Changing a nanobody against a DUF86 domain-containing protein

The target is a DUF86 domain-containing protein from Methanosarcinales: MEIDQDVIESKLDIIERNLEFLDEFEYTDSEEFLGSYRGVQAAKYSLLEITECCIDIASHIIAVKSMGRAEEYRGMFHLLGEKGVIEKDLAERLGDLAGFRNLLVHRYGDVDNAVVLEMIQSELADVVEFERAVVRFVDRGQ

The starting nanobody, numbered sequentially like the target, is: QVQLVESGGGLVQAEGSLRLSCLVSGDISDVLRMGWYRQAPGKQREFVARIYLSLPNKYADSVRGRFTISKDNSKKTLYLQMGSLQPEDTAVYYCRLLDRGSYWGQGTQVTVSS

The two are predicted to dock like this:
């Protein structure tokens, strides 16, 4: 079975749009970020969309390539690491991102917004590396 | 701190051809996304063509079959080969590089006369 490139591209476009938005917070200090309710809410939603797209891409690859089953989102990235789609250390860090997505979905009001800013400023490079690995996998494995 | 400089625009008759170039100040071999956009007078900027590293190139429906996007990593240059040009292709054409950040060129004018 072949990976649906339109599905991949659609998810990449959503990630791109949200990463562009989050770039405005790259140099924002904690006090400025925490003092902007609109900024915090928008940032949390953008992180959620990015993370969901990463999960959707992983789910699509796993299903189409019959890579097995994962019990939870963290297991999906672990499986991609085991199958050589992404580096294993990247798989671990993306599993941490999936954990943060679960926090956003289930404990939204309890999320430490300083951690949200930290994720924006230090962890989004992993998303770009995931996208790059996916694009290369699609090219090689088709 | 990435700089993009477009060139190759100009006046051309309908059915003519032009090749646009976008010189990038840094390495482009691993850039995830590069593309061309255009803005006609009084209209919103719109997508024209995009390269996703190694995925198939993507084109707007209005230019599919007439335009070809490509890049030369050694020259750090993105290209847009435009054929079968029509008056409705008249616009300022912008080069875009999107990776961790978003960078735009200043644009180059393309005018297609009937």

All structures and effects described here are predictions from a structural model, unverified by experiment.

We begin with S54R in the binder's CDR2, which is predicted to weaken binding. S54 hydrogen-bonds to the backbone of target V135 and rests against D139. The arginine variant cannot be placed reliably; one possibility is that its charge is unwelcome near target R136. The starting design remains our template, the best design so far.

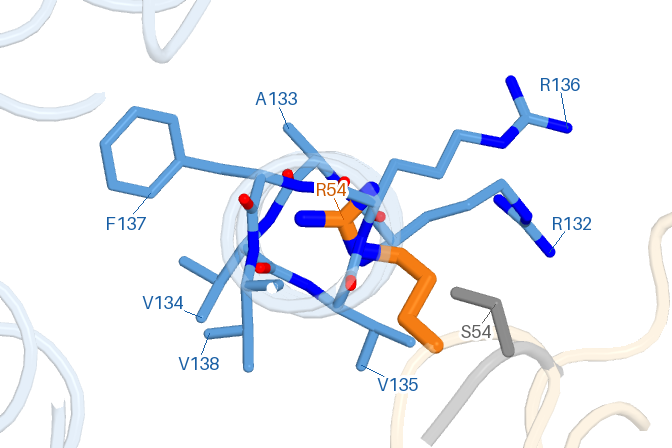
S54R overlaid on the earlier pose near target V135 and R136, with the old side chain gray, the new one orange and target residues blue. Each close-up shows one of several predicted models, with close polar atoms joined by dashes; a bond that most other predictions lack is treated as absent in the text.

For S102H in CDR3, predicted affinity stays about level. Serine only grazes target D23, whereas histidine hydrogen-bonds to it and leans on L19. Elsewhere, binder Y52 trades a hydrogen bond to target D13 for one to E131, and binder L32 leaves target V135. Gains and losses may cancel, and the template is unchanged.

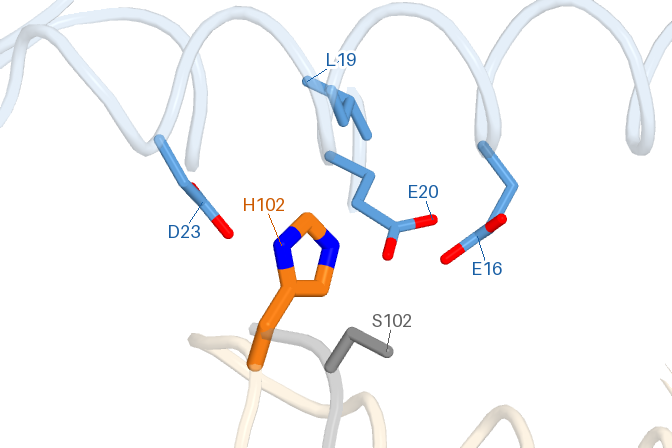
S102H with target L19 and D23.

The P56V variant, in CDR2, is predicted to bind the target worse. Proline hardly reaches target Q5 and E9, so its contacts explain little, and the variant has no dependable placement. Proline restricts the backbone and may be holding the loop in shape. We keep it.

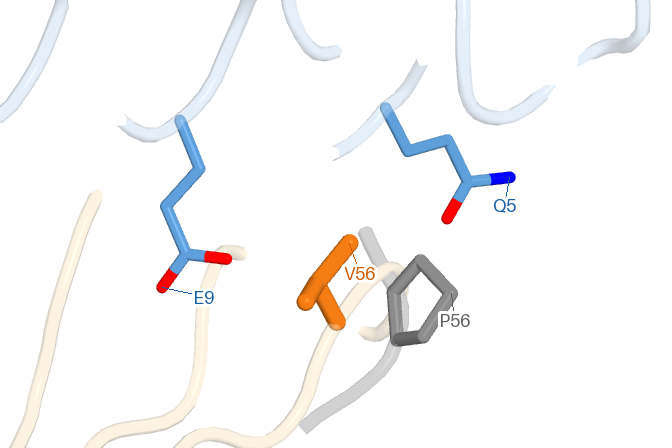
P56V with target Q5 and E9.

Following L55E, also in CDR2, the target is expected to be bound less well. L55 lies against target Q5 and V135, and with glutamate the model finds no clear arrangement. A carboxylate plausibly suits neither this partly nonpolar patch nor the nearby target E9. Leucine stays.

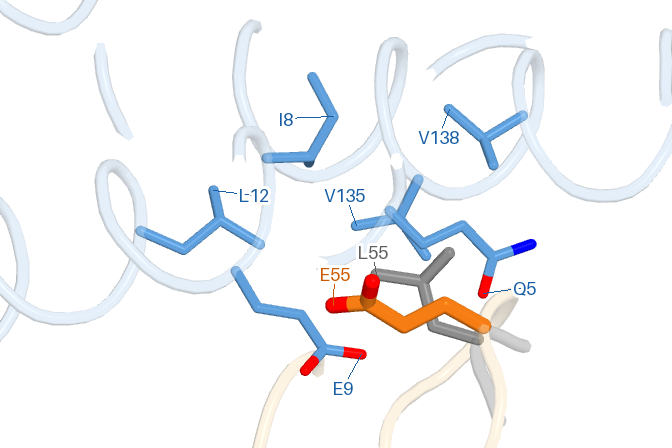
L55E overlaid on the earlier pose near target Q5, E9 and V135.

With S54L, predicted binding is enhanced. Serine's hydrogen bond to the target backbone disappears, but leucine covers target V135, R136 and D139. That broader contact seems to outweigh both the lost bond and two costs elsewhere: binder L32 leaves target V135, and binder R100 approaches the like-charged target R132. S54L enters the template.

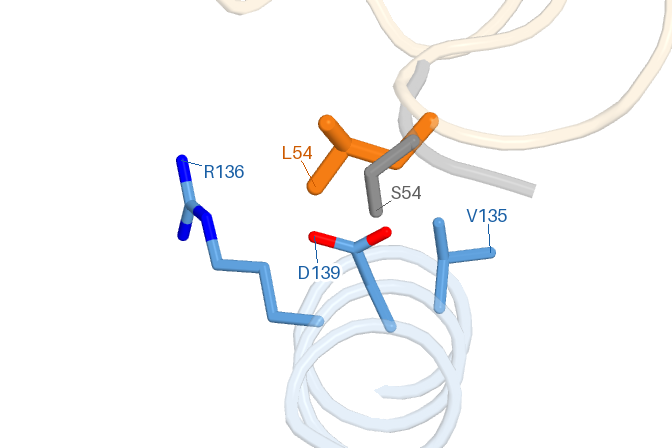
S54L with target V135, R136 and D139.

The next step pairs Y52W with L55F in CDR2, and what it produces is tighter predicted binding. Tryptophan keeps tyrosine's contact with target L12 but drops the hydrogen bond to D13. Where leucine touched only target V135, phenylalanine spreads across Q5, I8, E9 and L12, a helical surface that should suit a nonpolar ring. The binder also gains salt bridges from D30 to target R132 and from R45 to target E20, while losing one from R50 to target E16. We cannot divide the credit between the substitutions, and both are carried forward.

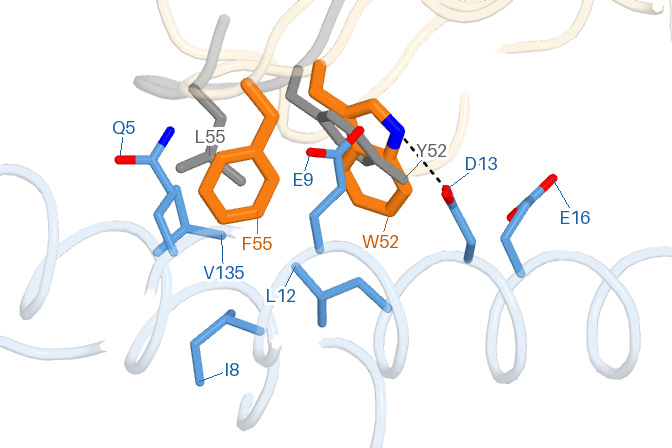
Y52W and L55F with target Q5, I8, E9, L12 and D13.

For F55Y, predicted affinity falls sharply, and the complex no longer takes a definite form. Tyrosine adds only a hydroxyl to the ring lying on target Q5, I8, E9 and L12. We can infer that this group lacks either room or a hydrogen-bonding partner. F55 is retained.

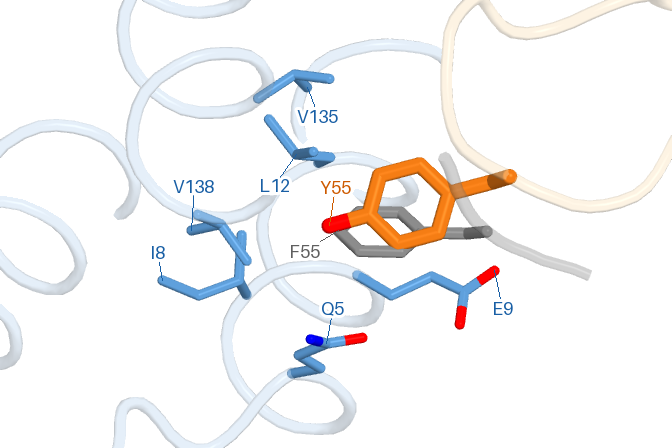
F55Y with target Q5, I8, E9 and L12.

The L32I variant, in CDR1, is expected to bind worse. Both isomers touch target E131, R132 and V135. However, binder D30 loses its backbone hydrogen bond to target R132, and binder R100 moves close to that same positive residue. Branching nearer the backbone may disturb the loop, so the template keeps leucine.

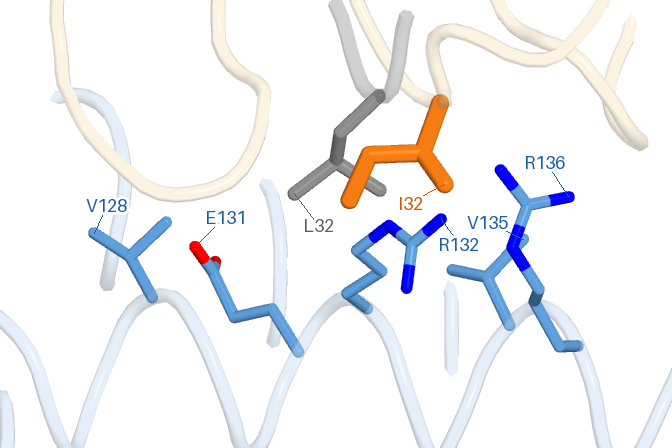
L32I with target E131, R132 and V135.

Following S102R, the target is predicted to be bound far less well. In this template S102 hydrogen-bonds to target D23. Arginine might seem a natural partner for that acid, but the variant yields no trustworthy structure, and the contacts do not explain the loss. The template stands.

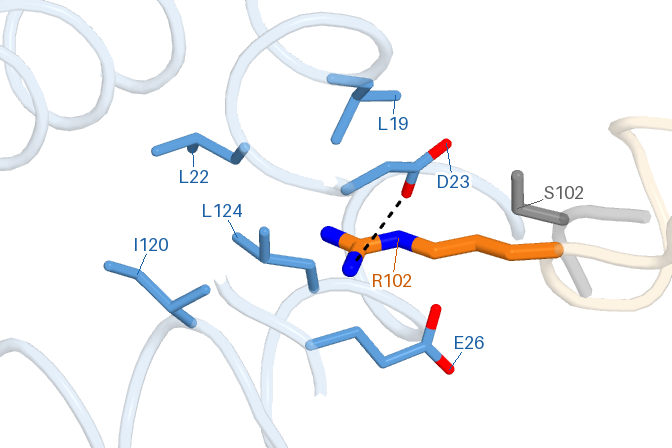
S102R with target L19, D23 and E26.

With D30N in CDR1 and F55R together, predicted binding is greatly reduced, and the binder's position becomes uncertain. D30 had formed salt bridges with target R132 and R136, which neutral asparagine cannot do. F55R puts a charge where the ring covered target I8 and L12. Either could be responsible, and neither is kept.

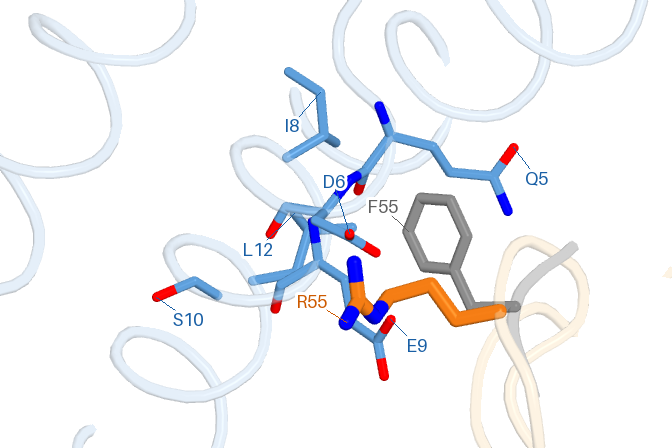
F55R overlaid on the earlier pose near target I8, E9 and L12.

What R33Y produces in CDR1 is much tighter predicted binding. Arginine lay against target E16 and formed salt bridges with E16 and E131; tyrosine keeps just the packing on E16. Nearby, binder W52 now also meets target E16, while binder R50 leaves it and pairs with target E9. Perhaps the ring lets its neighbours settle better, and salt bridges often gain little once the cost of shedding water is paid. This variant becomes the template.

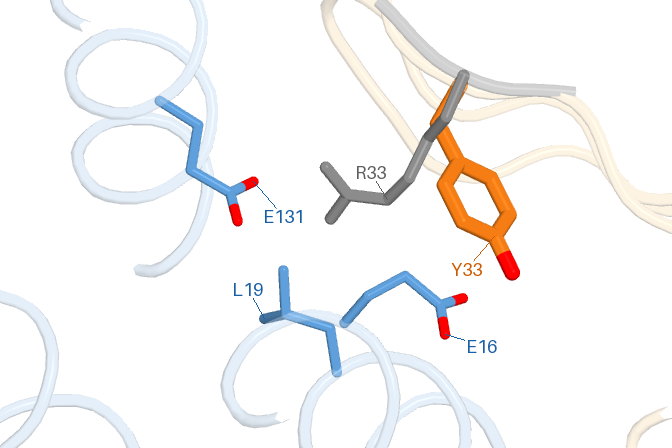
R33Y with target E16, L19 and E131.

For R96K with D99E, both in CDR3, predicted affinity drops steeply. The charges are conserved, and so are the salt bridges: position 96 still pairs with target E16 and D23, and position 99 with target R132. Only arginine's packing on target E20 is lost, which hardly explains so large an effect. Side-chain shape and length may matter at either position. Both original residues stay.

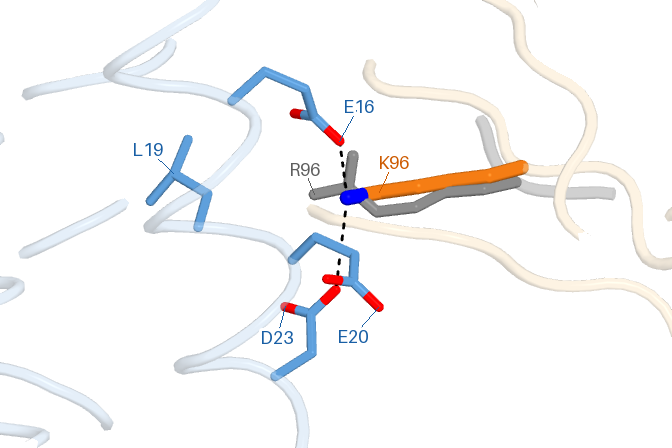
R96K with target E16, E20 and D23.

The variant combining L32Y and F55M is predicted to bind far worse, and the model cannot settle on a complex. Tyrosine may crowd the site that leucine fills against target E131, R132 and V135. Flexible methionine may cover target I8 and L12 less well than a flat ring. This step cannot separate the two, and we discard both.

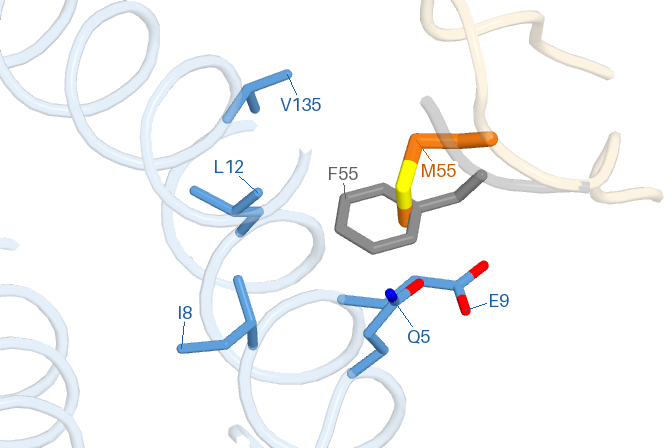
F55M overlaid on the earlier pose near target I8, L12 and V135.

Following F55Y, now on the template containing Y33, the target is again expected to be bound far less well. No reliable arrangement replaces phenylalanine's contacts with target Q5, I8, E9 and L12. The same result in a different background supports the idea that the hydroxyl fits poorly, and F55 stays.

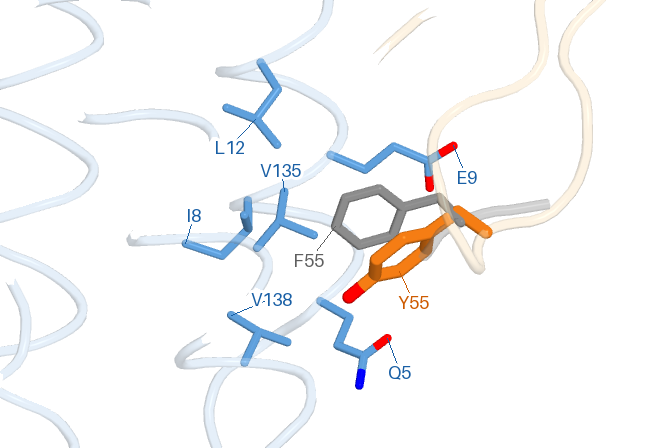
F55Y overlaid on the earlier pose near target Q5, I8, E9 and L12.

With Y33Q and the CDR3 substitution R100H, predicted binding is greatly reduced. Glutamine hydrogen-bonds to target E16 instead of packing on it. R100 only brushed target A125 and V128, while histidine hydrogen-bonds to E129 and rests on R132. Meanwhile, binder R50 loses its salt bridge to target E9, and binder W52 loses a hydrogen bond to target D13 that it makes in this template. Removing the ring at 33 may unsettle these neighbours, though R100H could also contribute. The template is unchanged.

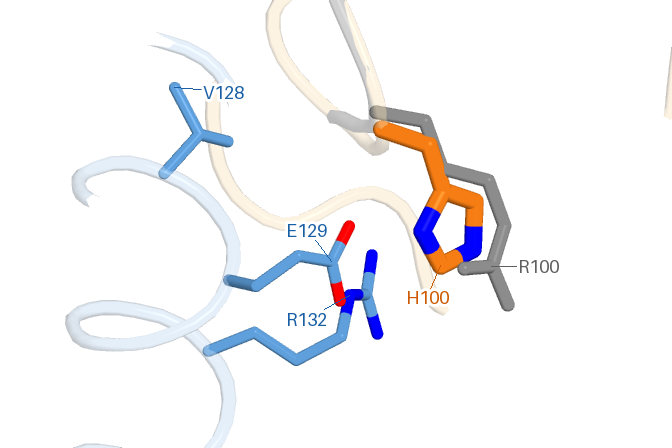
R100H with target V128, E129 and R132.

What L54Y and S102R produce together is tighter predicted binding. Leucine at 54 had been touching target V138 and D139, and tyrosine lies on V135 and D139. Where serine hydrogen-bonded to target D23, arginine lays its long chain across L19, L124 and V128 and forms salt bridges with D23 and E26. Binder L98 leaves target V128, but binder R50, W52 and R96 gain packing. Recall that S102R alone fared badly before Y33 was present. Its effect may depend on Y33 or Y54, or L54Y may supply the gain. Both substitutions join the template.

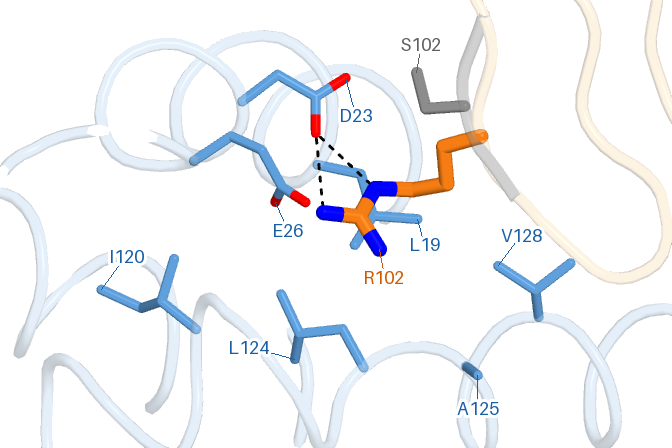
S102R with target L19, D23, E26, L124 and V128.

For L53S in CDR2 with L98F in CDR3, predicted affinity falls sharply, and the binding geometry is unresolved. L53 had rested on target V135, and L98 on target E16. Serine probably leaves the valine less covered, while phenylalanine may be too bulky, but neither substitution is tested alone. Both leucines stay.

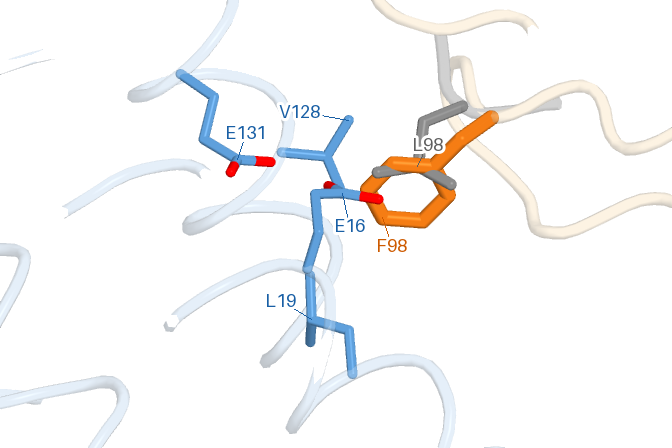
L98F with target E16, L19, V128 and E131.

The best design overall carries R33Y, Y52W, S54Y, L55F and S102R. It has a confidently modelled interface and is predicted to bind far better than the starting nanobody: QVQLVESGGGLVQAEGSLRLSCLVSGDISDVLYMGWYRQAPGKQREFVARIWLYFPNKYADSVRGRFTISKDNSKKTLYLQMGSLQPEDTAVYYCRLLDRGRYWGQGTQVTVSS

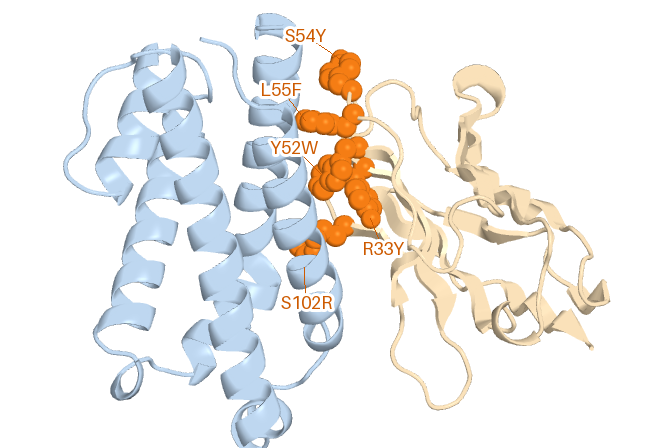
The final complex, with the target pale blue, the binder pale orange and side chains that differ from the start as orange spheres.

Against this helical surface, the predictions favor aromatic and nonpolar packing supported by well-placed charges. Binder position 55 does best with phenylalanine over target Q5, I8, E9, L12 and V135, and position 33 with tyrosine against target E16. Tryptophan at 52 sits on target L12, E16 and E131. Position 54 favors a sizeable uncharged side chain, leucine or tyrosine, near target V135 and D139, with binder L32 and L53 also covering that valine.

Among the charges, binder R50 and K58 meet target D13, R45 meets target E20, and R96 meets target E16 and D23. Binder D99 pairs with target R132, where D30 also makes a backbone hydrogen bond. Arginine at 102 reaches target D23 and E26, but is favored only alongside Y33 and Y54.

The predictions argue against arginine at 54, glutamate or tyrosine at 55, isoleucine at 32 and valine at 56. They also discourage treating R96 and D99 as mere charges, since even conservative replacement of the pair is computed to weaken binding greatly.